# Fitting an antibody to an ArsR family regulator

A glutamate sits in a surface loop beside a tyrosine, offering both a charge and a stretch of carbon to a partner. The pair belongs to our target, an ArsR family transcriptional regulator from Candidatus Accumulibacter, possibly shown here as a single domain.

Target sequence: MDSATAHTFADRVREESRLEILRCLADAPEYTANDGLLHGHLLTCGLTVSHAALRTQLAWLNELGLAVVQRAGGELGITLATITDAGLDVAAGRSRVPGIARPRPGA

Starting antibody Fv: VH: EVQLVESGGGLVQPGGSLRLSCAASGFTISSARIHWVRQAPGKGLEWVGWIKSDKGSTNYADSVKGRFTISADTSKNTAYLQMNSLRAEDTAVYYCARLSVKKDKETGKPKQTHYWGQGTLVTVSS VL: DIQMTQSPSSLSASVGDRVTITCRASQDIYFLLAWYQQKPGKAPKLLIYSAAFLQSGVPSRFSGSGSGTDFTLTISSLQPEDFATYYCQQTFDETWTFGQGTKVEIK

Folding the sequences together gives this model.
């Protein structure tokens, strides 16, 4: 019988940040936003994360194929994230992924 | 695979009404924005509006605001364009379209595709 | 609404020519611009997304550049199958505003 693993506050912040990143991208024009815009959005949601933590969550989402991260060409020098069709299902709660918070009904 | 099919076009008199359908397959309509775009004969593309069917929100071009309504029936996986108070300038081929994004398996980069239906012709004339 | 202005409205060129089409936005749209090709009686076909990224299956003679308000589609060596009308499209806001189109005719 396995003991339940305690959820830390940091774990919950990470899980909520991942969900809110996907939700922000789902509402964005062409499903795409840069990392600065995402960081600002998380702050307005009360999710205080560093730019490094944001980059780590984006890389994690990219690994799973829920978002795709790319660097725009040298002129812009920005990091872009684009939600995938699979990410849209997670953001809406039609799919579940361990490590991502579940959307609340009506939220 | 993602497919969109428009139907319901035809001939209608000025002041009349018509409802177009955009039947979707290969994806759940509630997970995507569906756009309507029209093209008058010999003219360019004109955006009409979109729906986010999971939230029920819509947006419209000024040229059709108040006359056109976009809706969705998630049980039929279909979006609709209700056109009222039709005018001659509404004569066009009407397309529905969506953006699909997948991670390219070979390169790891985003593969973005705008899927378009074949279009359905609406003619508004006396 | 954001206005998109294409130039020229039409052009004629010979096979092998380098063709350049420009698109100007009425406000900063960053890199959120797409280019489409449309042949008579067909739905538009995506060529370039996010200003510069080539859609899968599109020949490498097509390229896009620009950011902010000024964007360019280039065909490096025009081929007979490139006879078509080309549209730019902004996707910066949640509308899909198109340029008026550029008709390319082969001499």
């Amino acid at each position: 019988m396995d003991s339940a693993t305690a959820h830390t506050f940091a774990d919950r912040v990470r899980e909520e940040s991942r969900l809110e990143i996907l939700r922000c991208l789902a509402d964005a024009p062409e499903y795409t936003a840069n990392d600065g815009l995402l960081h600002g959005h998380l702050l307005t949601c009360g999710l205080t994360v560093s730019h490094a933590a944001l980059r780590t969550q984006l890389a994690w989402l990219n690994e799973l194929g829920l978002a795709v991260v790319q660097r725009a060409g040298g002129e812009l020098g920005i990091t872009l994230a684009t939600i995938t069709d699979a990410g849209l299902d997670v953001a809406a709660g039609r799919s579940r992924v361990p490590g991502i918070a579940r959307p609340r009904p009506g939220a | 695979e993602v497919q969109l099919v428009e139907s319901g076009g035809g001939l209608v008199q000025p002041g009349g009404s018509l409802r177009l359908s955009c039947a979707a397959s290969g994806f759940t309509i509630s997970s995507a924005r569906i756009h309507w775009v029209r093209q008058a004969p010999g003219k360019g593309l004109e955006w009409v509006g979109w729906i986010k069917s999971d939230k029920g929100s819509t947006n419209y071009a000024d040229s059709v605001k108040g006359r056109f309504t976009i809706s969705a029936d998630t049980s039929k996986n279909t979006a609709y364009l209700q056109m009222n108070s039709l005018r001659a300038e509404d004569t066009a081929v009407y397309y529905c379209a969506r953006l699909s994004v997948k991670k390219d398996k070979e390169t790891g980069k985003p593969k973005q595709t705008h899927y378009w239906g074949q279009g359905t012709l609406v003619t508004v004339s006396s | 609404d954001i206005q998109m202005t294409q130039s020229p409205s039409s052009l004629s060129a010979s096979v092998g020519d380098r063709v350049t089409i420009t698109c100007r936005a009425s406000q900063d749209i960053y890199f959120l611009l797409a280019w489409y090709q449309q042949k008579p009686g067909k739905a538009p076909k995506l060529l370039i997304y996010s200003a510069a990224f080539l859609q899968s299956g599109v020949p490498s003679r097509f390229s896009g550049s620009g950011s902010g308000t000024d964007f360019t589609l280039t065909i490096s060596s025009l081929q007979p199958e490139d006879f078509a009308t080309y549209y730019c499209q902004q996707t910066f806001d949640e509308t899909w505003t198109f340029g008026q189109g550029t008709k390319v005719e082969i001499k």

All structures and binding effects here are computed, not measured. Numbering runs sequentially along each chain. Each mutant is compared with the parent sequence, the best design so far.

## The heavy-chain loops and the acidic surface

What does heavy-chain L99Y do in CDR-H3?

Prediction: The edit is harmful. Tyrosine rests against target E30 and Y31 as leucine does, but heavy-chain V101 loses touch with target I83, while heavy-chain S31 gains a hydrogen bond to target R94. The larger ring may displace its neighbours.

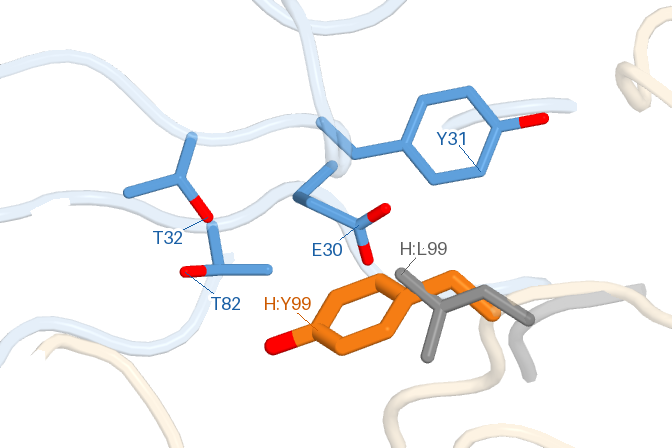
Heavy-chain L99Y near target E30, Y31, T32 and T82, with the old side chain gray, the new one orange and target residues blue. These views use one predicted model apiece and draw its polar contacts as dashes; the text goes by what most predictions agree on, which may be fewer bonds.

How does heavy-chain L99H compare?

Prediction: Affinity is about unchanged. Histidine keeps the same packing and adds a hydrogen bond to target E30, which may only repay the cost of taking a polar ring out of water. Leucine stays.

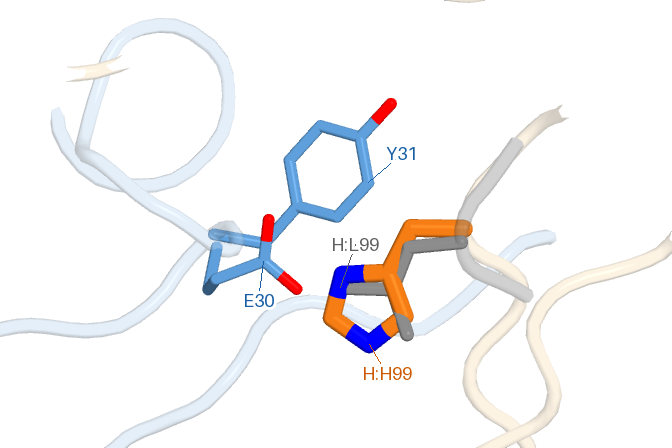
Heavy-chain L99H beside target E30 and Y31.

What follows from heavy-chain R98N, also in CDR-H3?

Prediction: Affinity is lower. Arginine forms a salt bridge with target D85, whereas the short, neutral asparagine holds no lasting contact. Heavy-chain K102 pairs with D85 instead, apparently without making up the loss.

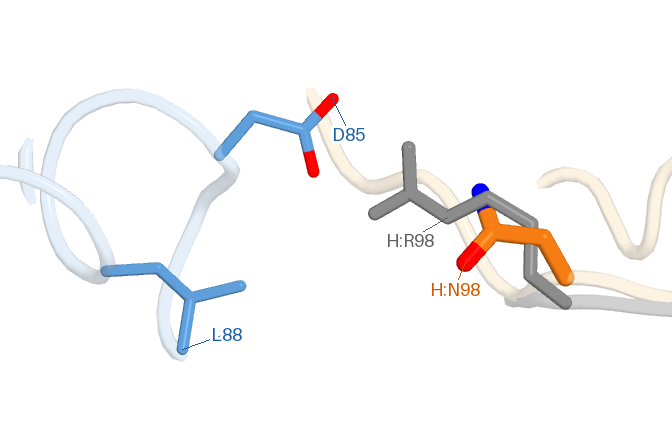
Heavy-chain R98N with target D85 and L88.

Does heavy-chain K55R, in CDR-H2, make a difference?

Prediction: It is helpful, and joins the parent sequence. Both side chains form a salt bridge with target D27. Arginine's broad, flat tip may engage the carboxylate well enough to offset its approach to the positive target R23.

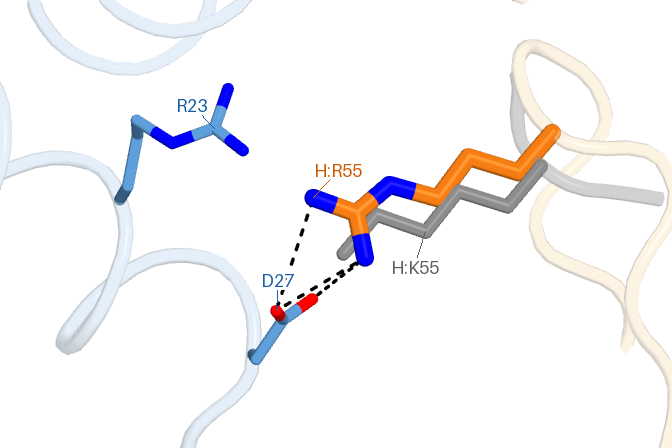
Heavy-chain K55R with target R23 and D27.

What about heavy-chain R33V, in CDR-H1?

Prediction: Affinity is much lower. Valine keeps the main-chain hydrogen bond to target Y31 and packs against that residue, but cannot reproduce arginine's bonds to the backbone of target A26 and D27. This parent seems to depend on them.

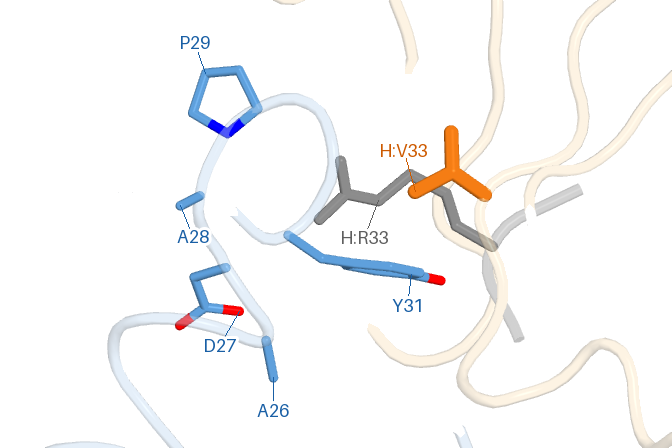
Heavy-chain R33V facing target A26 through P29, and Y31.

## The rim and the loop around Y31

What happens when heavy-chain G108E adds an acid to CDR-H3?

Prediction: The edit is harmless but brings no gain, so glycine stays. Either residue only grazes target V68 and V69, so the new charge probably faces water.

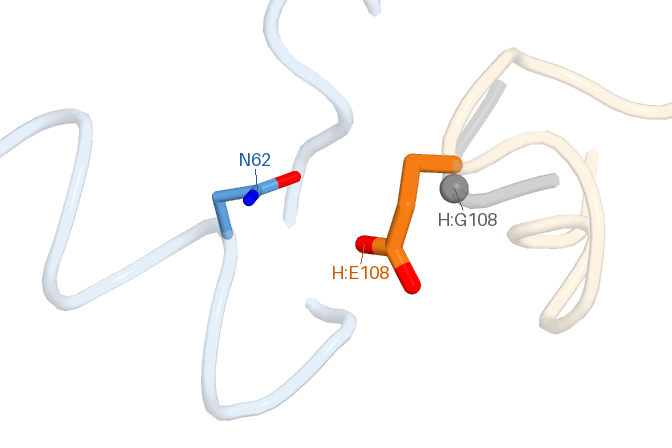
Heavy-chain G108E with target N62.

How do heavy-chain R55L and R98T fare with the light-chain framework edit Y49F?

Prediction: Together they are harmful. The salt bridges to target D27 and D85 disappear, while light-chain position 49 still just brushes target Q70. The missing charge pairs are the likely cause, though their shares cannot be separated.

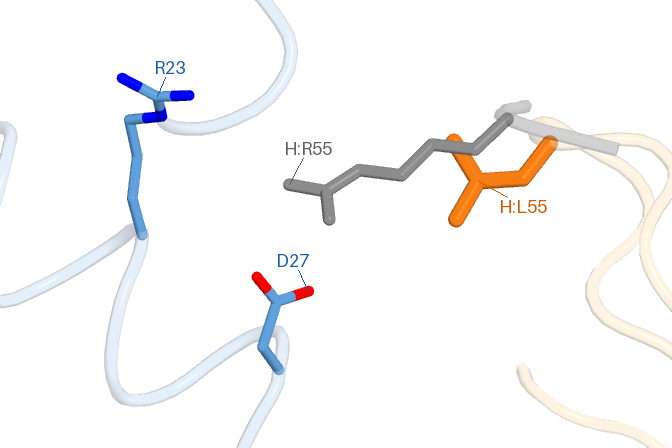
Heavy-chain R55L with target R23 and D27.

What comes of combining heavy-chain S31T, R33K and D54Q?

Prediction: Affinity falls. The threonine packs against target R94 and the glutamine hydrogen-bonds to it, both strengthening a marginal presence at the interface. Lysine, however, drops arginine's bonds to the backbone of target A26 and D27, suggesting that charge alone does not reproduce them.

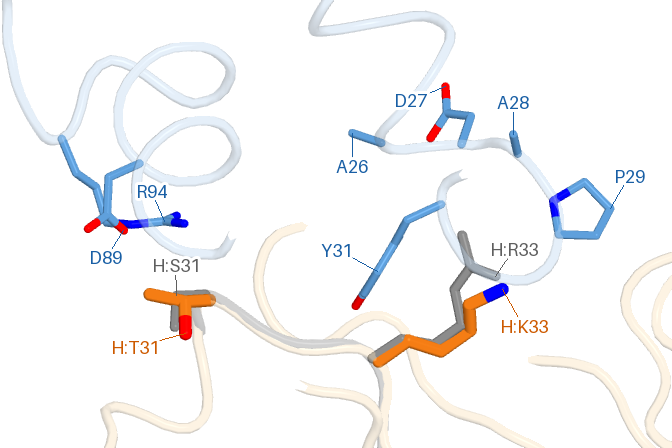
Heavy-chain R33K and S31T with target A26 through P29, Y31, D89 and R94.

And heavy-chain R33H with light-chain W96N?

Prediction: This mutant has lower affinity. Histidine retains the bond to target A26 and packs against target D27 and Y31, but loses the D27 backbone bond. In CDR-L3, asparagine gives up tryptophan's faint contact with target E30. Either edit could be responsible.

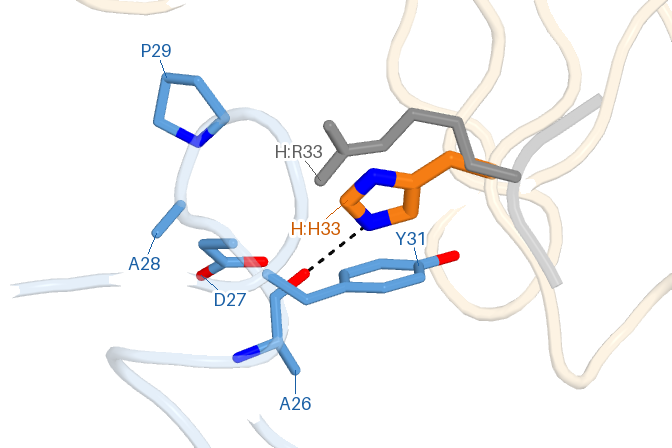
Heavy-chain R33H beside target A26 through P29, and Y31.

## The strands and the helix carrying D89

What is the effect of heavy-chain K103P with light-chain T95S?

Prediction: Affinity is higher, and both edits are carried forward. In CDR-H3, proline gives up lysine's hydrogen bond to the target N62 backbone, keeps packing on target V68 and also meets target T84. Heavy-chain P110 reaches target T82, and heavy-chain S31 engages target L88 and D89.

Light-chain position 95 makes no lasting contact either way. Proline may stiffen the loop in a useful shape, though it is not tested alone.

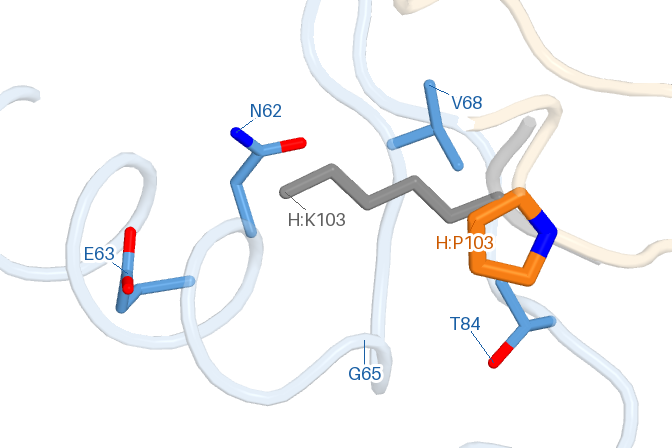
Heavy-chain K103P with target N62, E63, G65, V68 and T84.

What do heavy-chain A32R and light-chain L32F do together?

Prediction: Affinity stays about level, and neither is kept for now. Where alanine only skims target Y31, arginine forms a salt bridge with target D89, close to the like-charged target R94. Phenylalanine packs on target T32. Heavy-chain S31 loses its hold on target L88 and D89, and heavy-chain R33 its bond to target A26, so gains and losses may cancel.

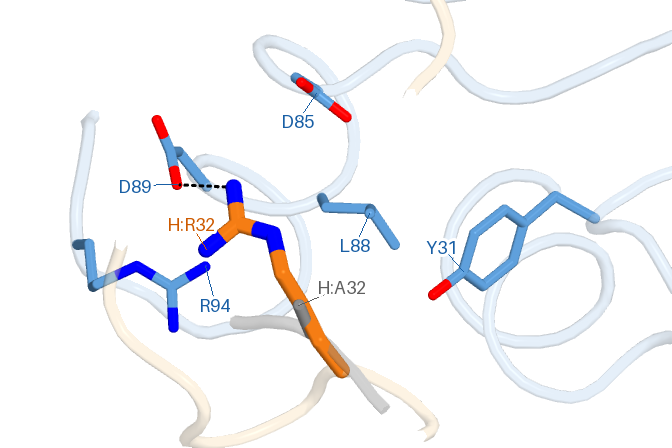
Heavy-chain A32R with target Y31, D85, L88, D89 and R94.

How does the pair heavy-chain S31N and R33Q perform?

Prediction: It is very harmful. In the parent, the serine engages target L88 and D89, and the arginine binds the backbone around target D27. The mutant's placement on the target is too uncertain for its contacts to explain the drop.

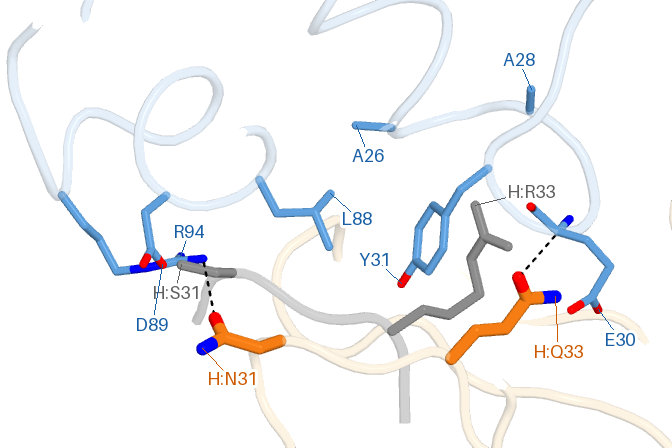
Heavy-chain R33Q and S31N with target A26, A28, E30, Y31, L88, D89 and R94.

What if heavy-chain Q112K accompanies heavy-chain A32R and light-chain L32F?

Prediction: The trio is helpful and enters the parent sequence. Heavy-chain R32 again pairs with target D89, now also packing on target L88 and bonding to the target D85 backbone. The earlier losses at heavy-chain S31 and R33 recur, and the phenylalanine only grazes target T32.

Q112K is the sole difference from the earlier pair, so it tips the balance here. Yet lysine, like glutamine, hardly meets target E30, T32 or T82. Its own contacts do not explain the gain, though attraction to E30 is plausible.

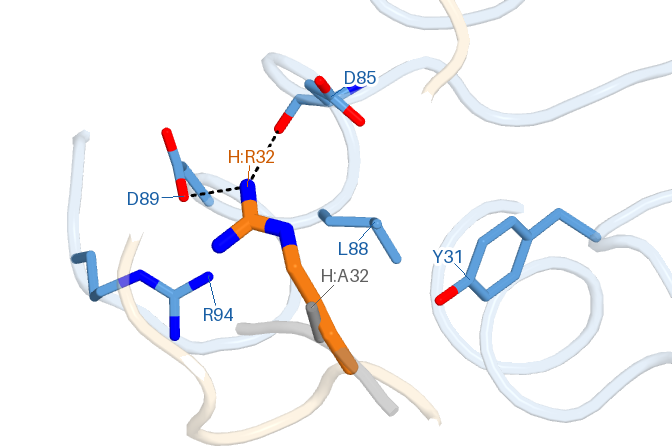
Heavy-chain A32R among target Y31, D85, L88, D89 and R94.

## Around Q70, E30 and D27

What do heavy-chain K109L and H114F bring to CDR-H3?

Prediction: Affinity rises, and both are retained. Leucine packs against target Q70, which lysine only brushes, while position 114 remains at the fringe of target E30. Light-chain F31 gains contact with target A72, light-chain F32 with target E30, and heavy-chain R33 with the target A28 backbone. Snugger packing may be the reason, but neither edit earns the credit alone.

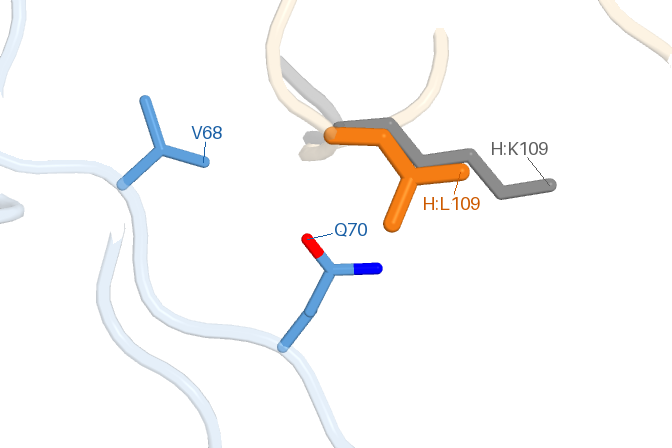
Heavy-chain K109L with target V68 and Q70.

What results from heavy-chain R33I with F114Y?

Prediction: The pair is harmless, without improving on the parent, and is set aside. Isoleucine packs on target Y31 but gives up the bonds to the target D27 and A28 backbone. Heavy-chain K52 swaps its D27 salt bridge for a backbone bond, and the new tyrosine packs against and hydrogen-bonds to target E30. These contacts may compensate, so arginine is not indispensable in every setting.

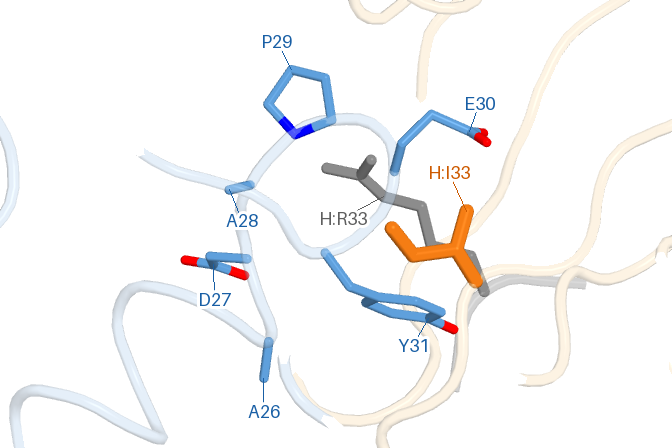
Heavy-chain R33I facing target A26 through Y31.

How about heavy-chain R55I with light-chain T91I?

Prediction: Affinity drops sharply. The heavy-chain edit removes a salt bridge to target D27. The CDR-L3 edit preserves packing on target E30 but removes threonine's hydrogen bond. Heavy-chain K112, which pairs with E30 in the current parent, lets go as well. Stripping polar partners from both acids probably explains the loss.

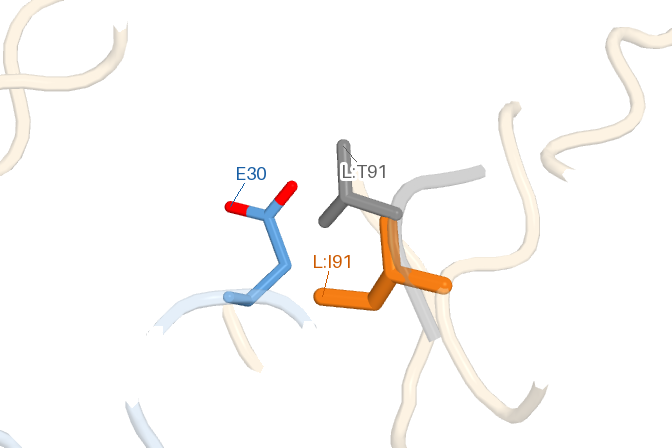
Light-chain T91I beside target E30.

What happens with heavy-chain R55K and light-chain F92P?

Prediction: The combination is harmful. Lysine still forms the salt bridge with target D27, and proline, like phenylalanine, only skims target P29. Heavy-chain K52 loses packing on target A26, and heavy-chain K112 on target E30. This fits the earlier preference for arginine, although proline could also distort CDR-L3.

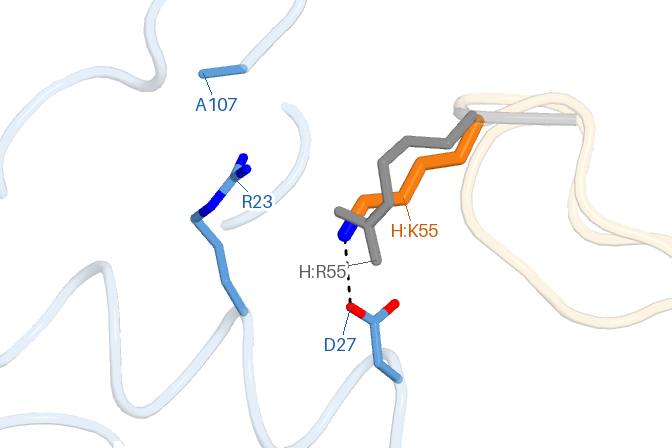
Heavy-chain R55K with target R23, D27 and A107.

## The whole interface

The best design carries heavy-chain A32R, K55R, K103P, K109L, Q112K and H114F, plus light-chain L32F and T95S. Its predicted affinity is much higher than that of the starting antibody, and its interface is modelled with confidence.

Final sequence: VH: EVQLVESGGGLVQPGGSLRLSCAASGFTISSRRIHWVRQAPGKGLEWVGWIKSDRGSTNYADSVKGRFTISADTSKNTAYLQMNSLRAEDTAVYYCARLSVKPDKETGLPKKTFYWGQGTLVTVSS VL: DIQMTQSPSSLSASVGDRVTITCRASQDIYFFLAWYQQKPGKAPKLLIYSAAFLQSGVPSRFSGSGSGTDFTLTISSLQPEDFATYYCQQTFDESWTFGQGTKVEIK

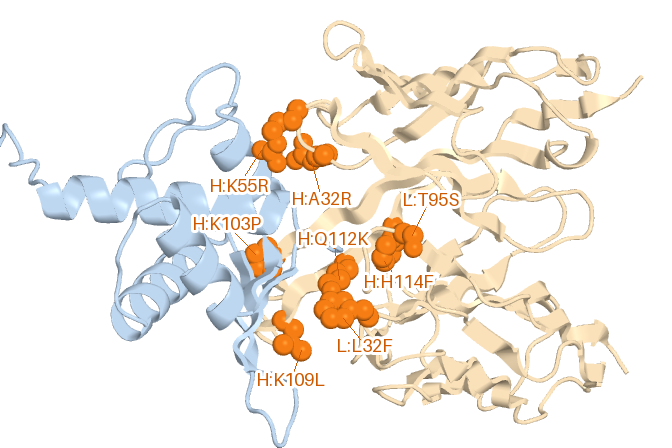
The final complex, with the target pale blue, the binder pale orange and side chains that differ from the start as orange spheres.

The predictions favor positive side chains facing the target's acids: heavy-chain K52 and R55 at D27, R98 at D85, R32 at D89 and K112 at E30. Arginine is preferred to lysine at heavy-chain 55, and light-chain T91 gives target E30 a hydroxyl partner. Heavy-chain R33, bonding to the target backbone near D27, is the safest choice at its position, although isoleucine is tolerated alongside heavy-chain Y114 in the improved parent.

Between the charges, the favored design uses nonpolar packing. Heavy-chain L99 covers target E30 and Y31, while heavy-chain V101, P103, L109 and P110 lie across the patch around target V68, Q70 and T82 to T84. Light-chain F31 meets target A72 and L80, and light-chain F32 meets target E30 and T32.

The predictions argue against tyrosine at heavy-chain 99, valine at heavy-chain 33, and neutral replacements for the arginines facing target D27 and D85. An extra hydrogen bond or salt bridge is no guarantee of higher predicted affinity, especially when neighbouring contacts are lost.